Target, an HPr domain-containing protein from Bacillaceae: MQKYEIGSSELSIQKQITLPQLMCIAQYAKNFNGTIKLVRNTQEINVKDISSLTAFFLTLGTDAHVKVLVKGENAQGAIEQIETICLTENTELTPSMS

Starting antibody Fv, numbered sequentially along its heavy (H:) and light (L:) chains: VH: QVQLVQSGAEVKKPGASVKVSCKASGYTFTSDYIHWVRQAPGQGLEWMGNIRVNIGNPNYAEKFKNRVTMTRDTSISTAYMELSRLRSDDTAVYYCARSLYYDELGYWGQGTLVTVSS VL: DIVMTQSPLSLPVTPGEPASISCRSSQNLNVDDWFDFFEWYLQKPGQSPQLLIYKVSNRFSGVPDRFSGSGSGTDFTLKISRVEAEDVGVYYCFQSLWHPPTFGQGTKVEIK

Structure prediction before any mutation:
């Protein structure tokens, strides 16, 4: 039984997000059945492509807060995946195909 | 039954640190956030920060970020909030709370009174 | 920081009568039509806060039907259809969309 869920998470980003991390986020979002948004301060973006995502994170800097908003199937799973990508050192990243 | 049991009241001098514990039971500790909220005597509620329990990622209100550290020990289902360089206006009851999802503070500890007196 | 402004700050009531509390946010709390990051909490005398209403209008487990929440955007309302003696305490609104999450200043509900 599949149903749409709504969820959110806030991340404290300690280190600058790398290009591999951005690519993993974008790839996961493309395959996700639903909507993923990133919010910081008073700005928000839909995670639609690498350009928008790169612009968002380039201006973020270090030690910043990002709220992840998800609506879709298995929203909690999507939140956990985004958290993992954002907080994992780049040597262990694998683009998500789920 | 979900329960959050906090450590006992503390009296501290200005400049000291305090570490409050919050022991969780009745649910899977690693599935949620633990938030910390304080309340000065006769005042309202003030959010201090939270921690994503499974990965240990904390988020702090800017007001506290240079003085607060939020941690957890998953082996004993316990979250901690440490506030350093205490001053008299840090006198408050400190609560931990478990989120339902992230934002909804569904279950609260009993509170820990921290008194900072000169 | 987002300011949450409650009205009234003090609300004396007679048991059996309705009560209404308003909360205004300095920023819009909706994201699309389905995200609402707004809750109501009650702190009874000598107790920890307890969640009453989440996502604007959903009653938390065990909360009686006499409590209802409504609103959108920047204006939110908590209503108690028939106040009971056990409903006394301080009611707080709370937003968690914009960092940092913030509470309203509280509305003290007490028996006349």
């Amino acid at each position: 039984m599949q149903k749409y869920e709504i969820g959110s998470s806030e991340l404290s980003i300690q280190k600058q997000i790398t290009l591999p991390q951005l690519m993993c986020i974008a790839q996961y979002a493309k395959n996700f059945n639903g909507t993923i948004k990133l919010v910081r301060n008073t700005q928000e973006i839909n995670v639609k492509d690498i350009s928008s995502l790169t612009a968002f994170f380039l201006t973020l800097g270090t030690d910043a807060h990002v709220k992840v908003l998800v609506k879709g199937e298995n929203a909690q799973g999507a939140i956990e995946q985004i958290e993992t990508i954002c907080l994992t050192e780049n040597t262990e990243l694998t683009p998500s195909m789920s | 039954q979900v329960q959050l049991v906090q450590s006992g009241a503390e009296v501290k001098k200005p400049g000291a640190s305090v570490k409050v514990s919050c022991k969780a039971s009745g649910y899977t500790f690693t599935s949620d956030y633990i938030h910390w909220v304080r309340q000065a005597p006769g005042q309202g509620l003030e959010w201090m920060g939270n921690i994503r329990v499974n990965i240990g990622n904390p988020n702090y209100a800017e007001k506290f970020k240079n003085r607060v550290t939020m941690t957890r020990d998953t082996s004993i289902s316990t979250a901690y909030m440490e506030l350093s360089r205490l001053r008299s206006d840090d006198t408050a009851v400190y609560y931990c709370a478990r989120s339902l999802y992230y934002d909804e503070l569904g279950y609260w500890g009993q509170g820990t009174l921290v008194t900072v007196s000169s | 920081d987002i300011v949450m402004t409650q009205s009234p700050l003090s609300l004396p009531v007679t048991p059996g009568e309705p009560a209404s509390i308003s909360c205004r946010s300095s920023q819009n709390l909706n994201v699309d039509d389905w995200f609402d990051f707004f809750e109501w909490y009650l702190q009874k005398p000598g107790q920890s806060p307890q969640l009453l209403i989440y996502k604007v209008s959903n009653r938390f487990s065990g909360v009686p039907d006499r409590f209802s929440g409504s609103g959108s955007g920047t204006d939110f309302t908590l209503k108690i259809s028939r106040v009971e003696a056990e409903d006394v305490g301080v009611y707080y609104c709370f937003q968690s969309l914009w960092h940092p999450p913030t509470f309203g200043q509280g509305t003290k509900v007490e028996i006349k």

All structures and binding outcomes here are computed predictions, with no measurements behind them.

## Variant 1

True or false: H:Arg52 to Asn, L:Trp34 to Met and L:Phe37 to Lys would boost affinity.

Prediction: False; expected affinity falls. In the starting baseline, H:Arg52 forms salt bridges with target Glu80 and Glu83, while the two aromatics rest against the target's strands. The variant has no reliable pose, but losing these contacts could explain the decline.

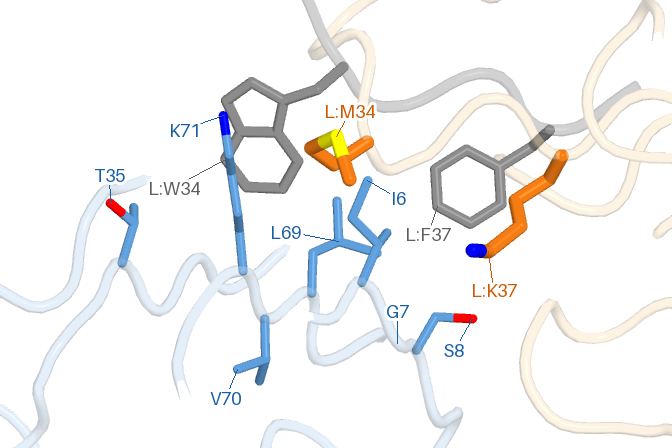
L:Trp34 to Met and L:Phe37 to Lys, overlaid on the baseline pose, with old side chains gray, new ones orange and target residues, including Leu69 and Lys71, blue. These views use one predicted model apiece and draw its polar contacts as dashes; the text follows the consensus of the predictions, so the two can differ.

## Variant 2

Would H:Ile55 to Glu with L:Asp32 to Gly make a stronger or weaker candidate?

Prediction: Weaker, it seems. H:Ile55 lies against target Glu83 and Leu87, and L:Asp32 pairs with target Lys37. The new contacts are uncertain, but glutamate may repel Glu83, and glycine cannot form a salt bridge.

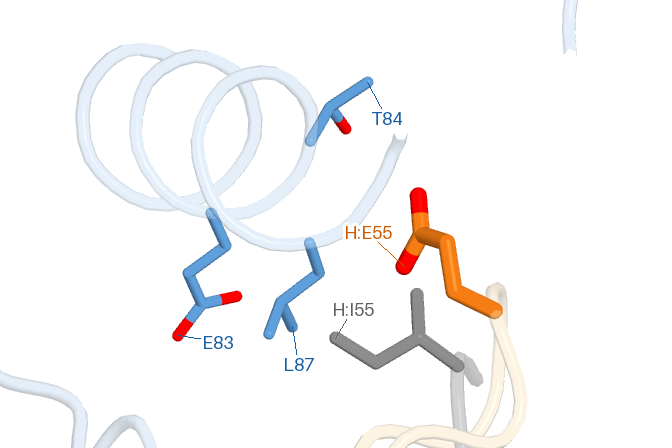
H:Ile55 to Glu beside target Glu83, Thr84 and Leu87.

## Variant 3

Do H:Tyr101 to Arg and L:Val31 to Glu reduce binding?

Prediction: Yes, modelled binding drops. The tyrosine covers target Ile6 and Gly7; the valine meets target Lys37 and Leu69. No dependable pose emerges, though charged groups plausibly suit these largely nonpolar contacts poorly.

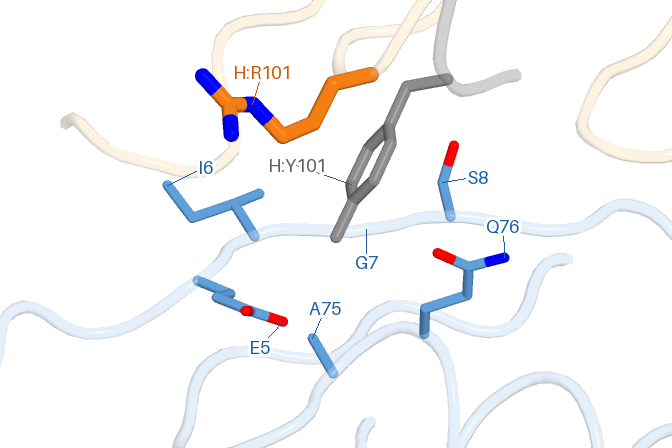
H:Tyr101 to Arg near target Ile6, Gly7 and Gln76.

## Variant 4

What's the verdict on H:Asn57 to Val with L:Trp34 to Tyr?

Prediction: Unfavorable, with weaker computed binding. H:Asn57 hydrogen-bonds to the backbone of target Ser12, and L:Trp34 contacts target Thr35, Val70 and Lys71. The variant's placement is unresolved, but valine's side chain cannot hydrogen-bond, which may contribute.

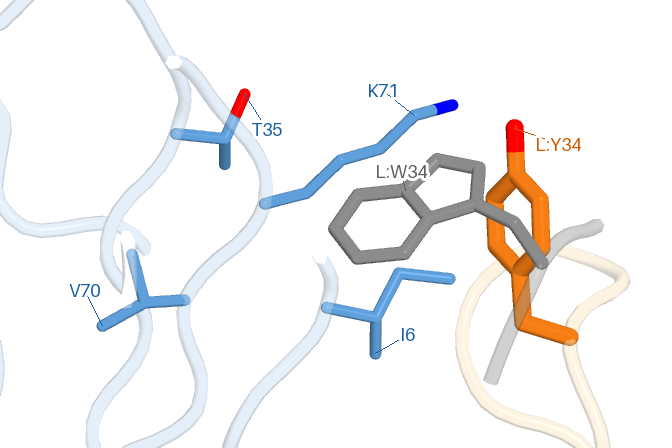
L:Trp34 to Tyr, overlaid on the baseline pose, near target Thr35, Val70 and Lys71.

## Variant 5

True or false: H:Asn57 to Asp and L:Val31 to Glu would raise affinity.

Prediction: False; predicted affinity goes down. Aspartate lacks the amide donor that may serve target Ser12, and glutamate would bring charge beside target Leu69. Without a trustworthy pose, both explanations remain guesses.

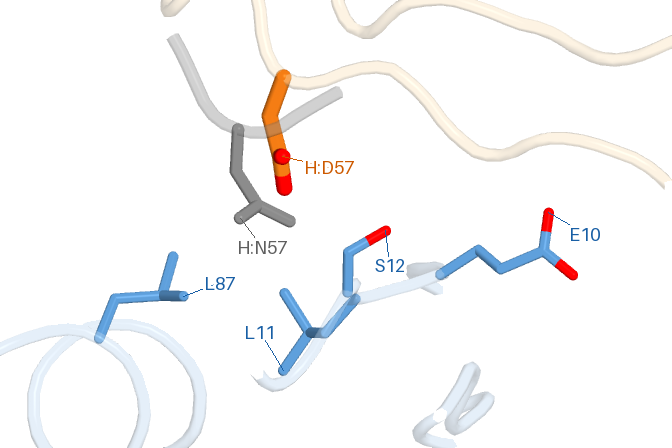
H:Asn57 to Asp near target Ser12 and Leu87.

## Variant 6

Would H:Arg52 to Asp with L:Phe35 to Arg bind more strongly or more weakly?

Prediction: More weakly, as modelled. An acid replaces the partner of target Glu80 and Glu83, and a charge replaces the ring against target Ile6, Leu69 and Val70. Repulsion and lost packing are plausible, although the new geometry is uncertain.

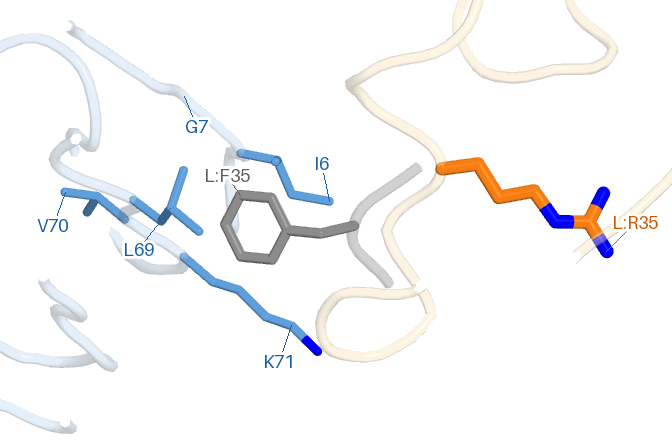
L:Phe35 to Arg, overlaid on the baseline pose, near target Ile6, Leu69 and Val70.

## Variant 7

Do L:Trp98 to His and L:His99 to Phe reduce binding?

Prediction: No, expected binding increases, and this becomes the baseline. L:His98 gives up tryptophan's packing on target Val39, Asn41 and Thr42, only grazing Asn41. L:Phe99 loses a hydrogen bond to target Glu10 but still lies against target Glu10 and His65, perhaps fitting better. The H:Pro58 backbone gains a bond to target Ser12.

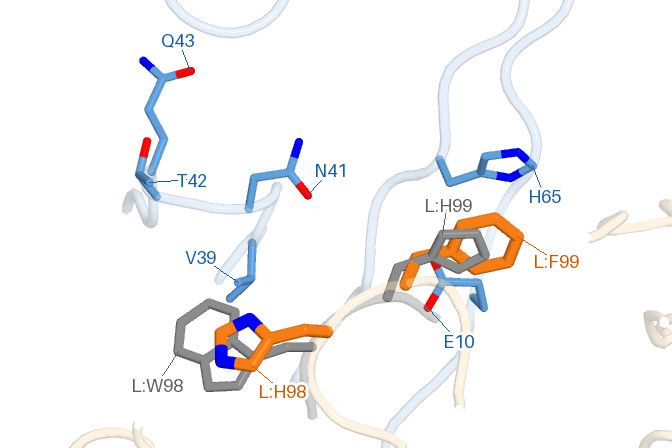
L:Trp98 to His and L:His99 to Phe near target Glu10, Asn41 and His65.

## Variant 8

What's the verdict on H:Pro58 to Tyr, L:Val31 to Phe and L:Phe99 to Gln?

Prediction: Unfavorable, with far weaker computed binding. The old residues contact target Ser12, Leu69 and the Glu10/His65 pair, respectively. The variant cannot be placed reliably; crowding by two larger side chains and loss of the L:Phe99 ring are possible causes.

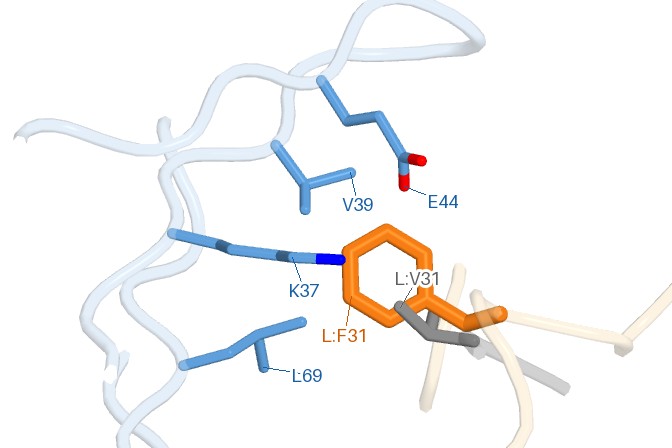
L:Val31 to Phe near target Lys37, Val39 and Leu69.

## Variant 9

True or false: H:Ser31 to Leu and H:Arg52 to Leu would boost affinity.

Prediction: False; modelled affinity falls sharply. H:Ser31 only brushes target Gln76, whereas H:Arg52 forms a salt bridge with target Glu83. The lost charge is the likelier cause, but the pose is unclear and neither edit is tested alone.

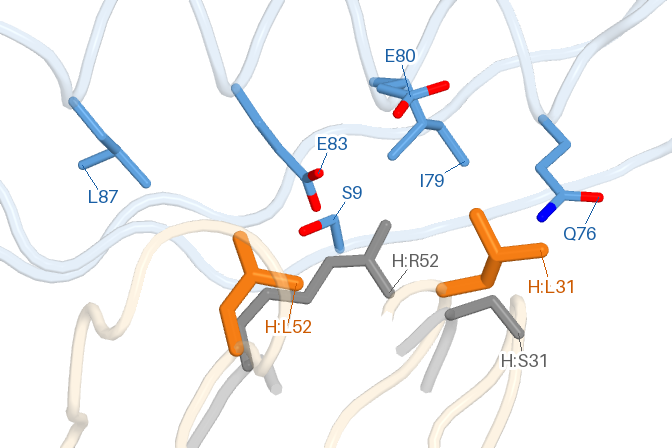
H:Ser31 to Leu and H:Arg52 to Leu near target Gln76, Glu80 and Glu83.

## Variant 10

Would H:Tyr102 to Phe, L:Ser96 to Asp and L:Phe99 to Leu make a stronger or weaker candidate?

Prediction: Weaker, it seems. The H:102 ring shifts from target Gly7 and Ser8 to Ile6. L:Leu99 keeps phenylalanine's partners and adds target Val66. L:Asp96 retains a backbone bond to target Lys67 and adds a salt bridge, but repulsion from nearby target Glu10 may outweigh that gain.

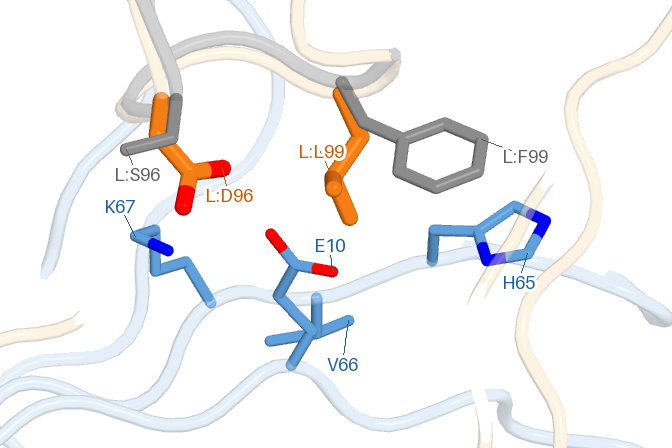
L:Ser96 to Asp and L:Phe99 to Leu near target Glu10, His65 and Lys67.

## Variant 11

Do H:Asn54 to Phe and L:Phe35 to His reduce binding?

Prediction: No, predicted binding improves, and both edits join the baseline. H:Phe54 rests on target Glu80, which asparagine scarcely reaches. L:His35 gives up packing around target Ile6, while L:Asp32 trades its salt bridge with target Lys37 for a backbone bond. Broader contact with the target helix may offset these losses.

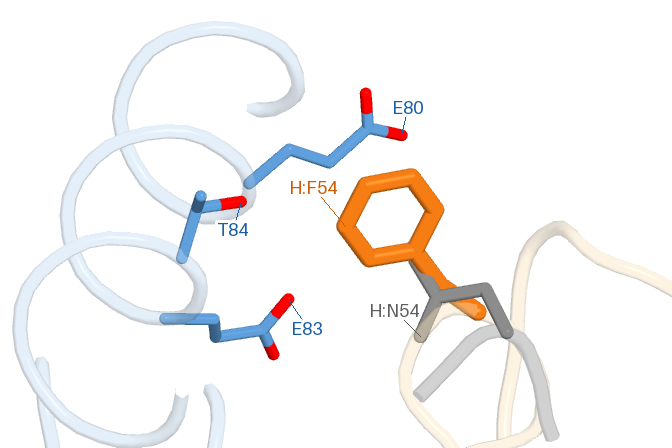
H:Asn54 to Phe beside target Glu80, Glu83 and Thr84.

## Variant 12

What's the verdict on H:Tyr102 to Ala with L:Trp34 to Asp?

Prediction: Favorable, with stronger computed binding; both carry forward. Where tyrosine touches target Ile6, H:Ala102 settles against target Ser8 and Ser9, bonding backbone to backbone with Ser8. Its small size probably allows a closer approach. L:Asp34 exchanges some of tryptophan's broad packing for a salt bridge with target Lys71. Hydrogen bonds to target Gln76 and Glu80 also appear, although H:Asp103 loses its bridge to target Lys67.

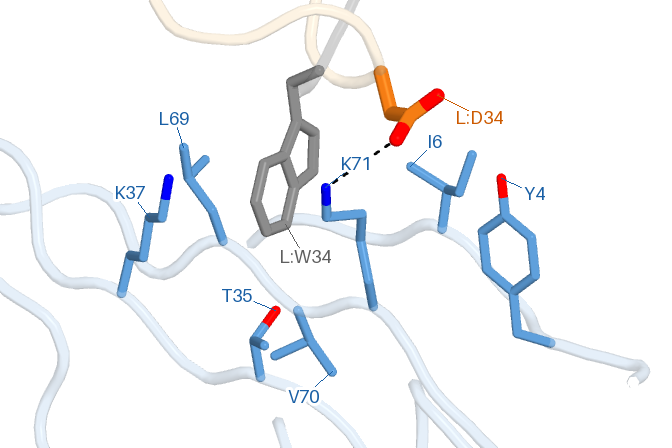
L:Trp34 to Asp near target Ile6 and Lys71.

## Variant 13

True or false: H:Pro58 to Thr, L:Leu29 to Val and L:Ser96 to Ala would raise affinity.

Prediction: True; expected affinity rises, giving a new baseline. The edited residues' contacts don't explain why: H:58 still skims target Ser12, L:29 has no stable contact, and L:96 keeps its backbone bond to target Lys67. The benefit may be indirect, since H:Asn57 gains packing on Ser12 and H:Asn59 a hydrogen bond to target His65.

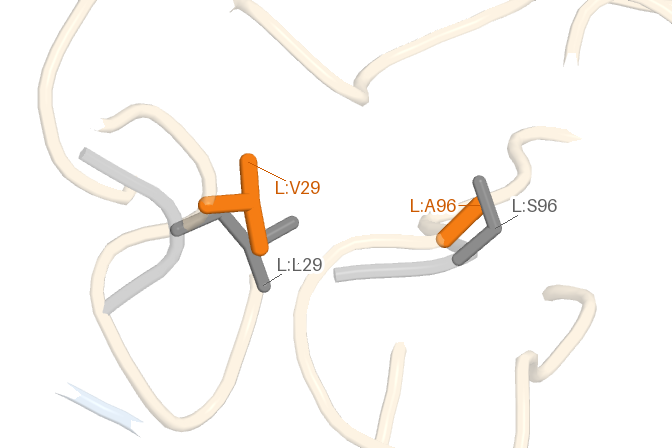
L:Ser96 to Ala and L:Leu29 to Val, with no target residue near enough to draw.

## Variant 14

Would H:Asp103 to Glu with L:Phe38 to Leu bind more strongly or more weakly?

Prediction: Neither; modelled binding is about equal, so the baseline stands. The longer glutamate hydrogen-bonds to target Ser8, which aspartate hardly reaches, but H:Ala102 and L:Phe37 lose contacts there, perhaps cancelling the gain. Neither residue at L:38 steadily touches the target.

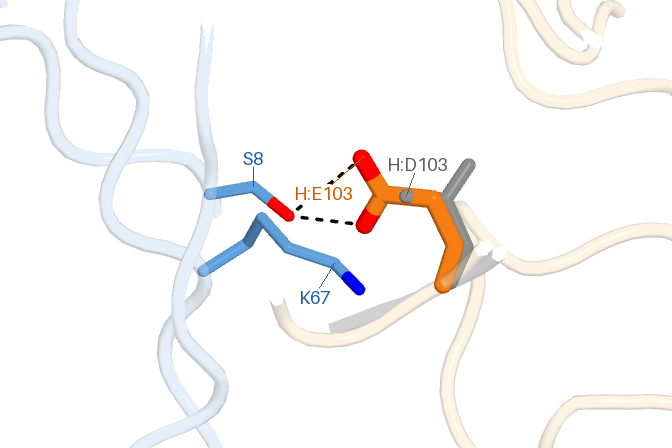
H:Asp103 to Glu near target Ser8 and Lys67.

## Variant 15

Do H:Asn59 to Tyr and L:Phe99 to Arg reduce binding?

Prediction: Yes, computed binding drops steeply. H:Asn59 hydrogen-bonds to target His65 and the backbone of target Glu10 and Ser12; tyrosine merely grazes His65, and H:Asn57 also loses its hold. L:Arg99 keeps phenylalanine's packing and adds a Glu10 salt bridge and a His65 hydrogen bond, apparently too little to replace that network.

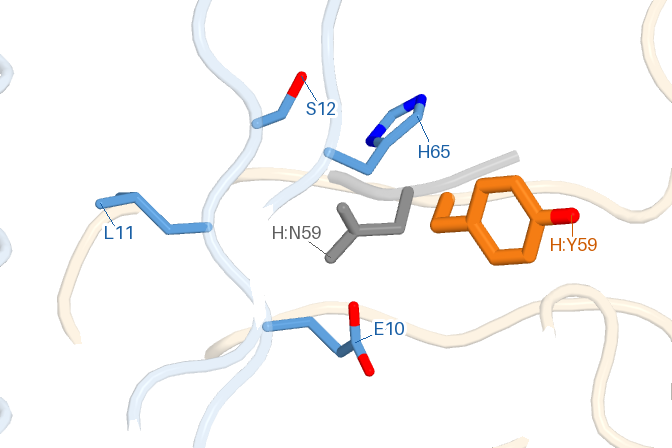
H:Asn59 to Tyr near target Glu10, Ser12 and His65.

## What the predictions favor

Variant 13 is the best design, combining the edits of variants 7, 11, 12 and 13, and is predicted to bind far better than the start: VH: QVQLVQSGAEVKKPGASVKVSCKASGYTFTSDYIHWVRQAPGQGLEWMGNIRVFIGNTNYAEKFKNRVTMTRDTSISTAYMELSRLRSDDTAVYYCARSLYADELGYWGQGTLVTVSS VL: DIVMTQSPLSLPVTPGEPASISCRSSQNVNVDDDHDFFEWYLQKPGQSPQLLIYKVSNRFSGVPDRFSGSGSGTDFTLKISRVEAEDVGVYYCFQALHFPPTFGQGTKVEIK

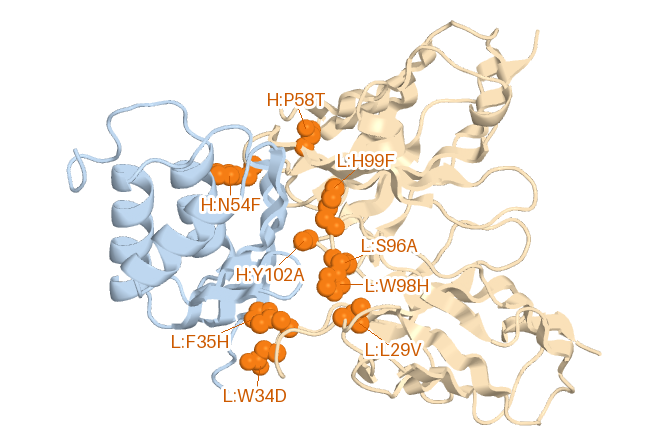
The final complex, with the target pale blue, the binder pale orange and changed side chains as orange spheres.

Along the target strand from Ser8 to Ser12, the predictions favor hydrogen bonds to the backbone, supplied by H:Tyr33, H:Asn57, H:Asn59 and a small H:Ala102. Against the acidic target helix, they favor positive H:Arg52 at Glu83, flanked by hydrophobic H:Phe54 and H:Ile55.

Target Lys37 and Lys71 pair with acids at L:32 and L:34. Packing comes from compact L:Val31 and aromatics at H:101, L:37 and L:99.

Because every variant combines edits, these preferences are inferences. They argue against removing the H:Arg52 charge, replacing the two asparagines, placing acids at H:55 or L:96 beside target glutamates, or swapping the packing residues for charged ones.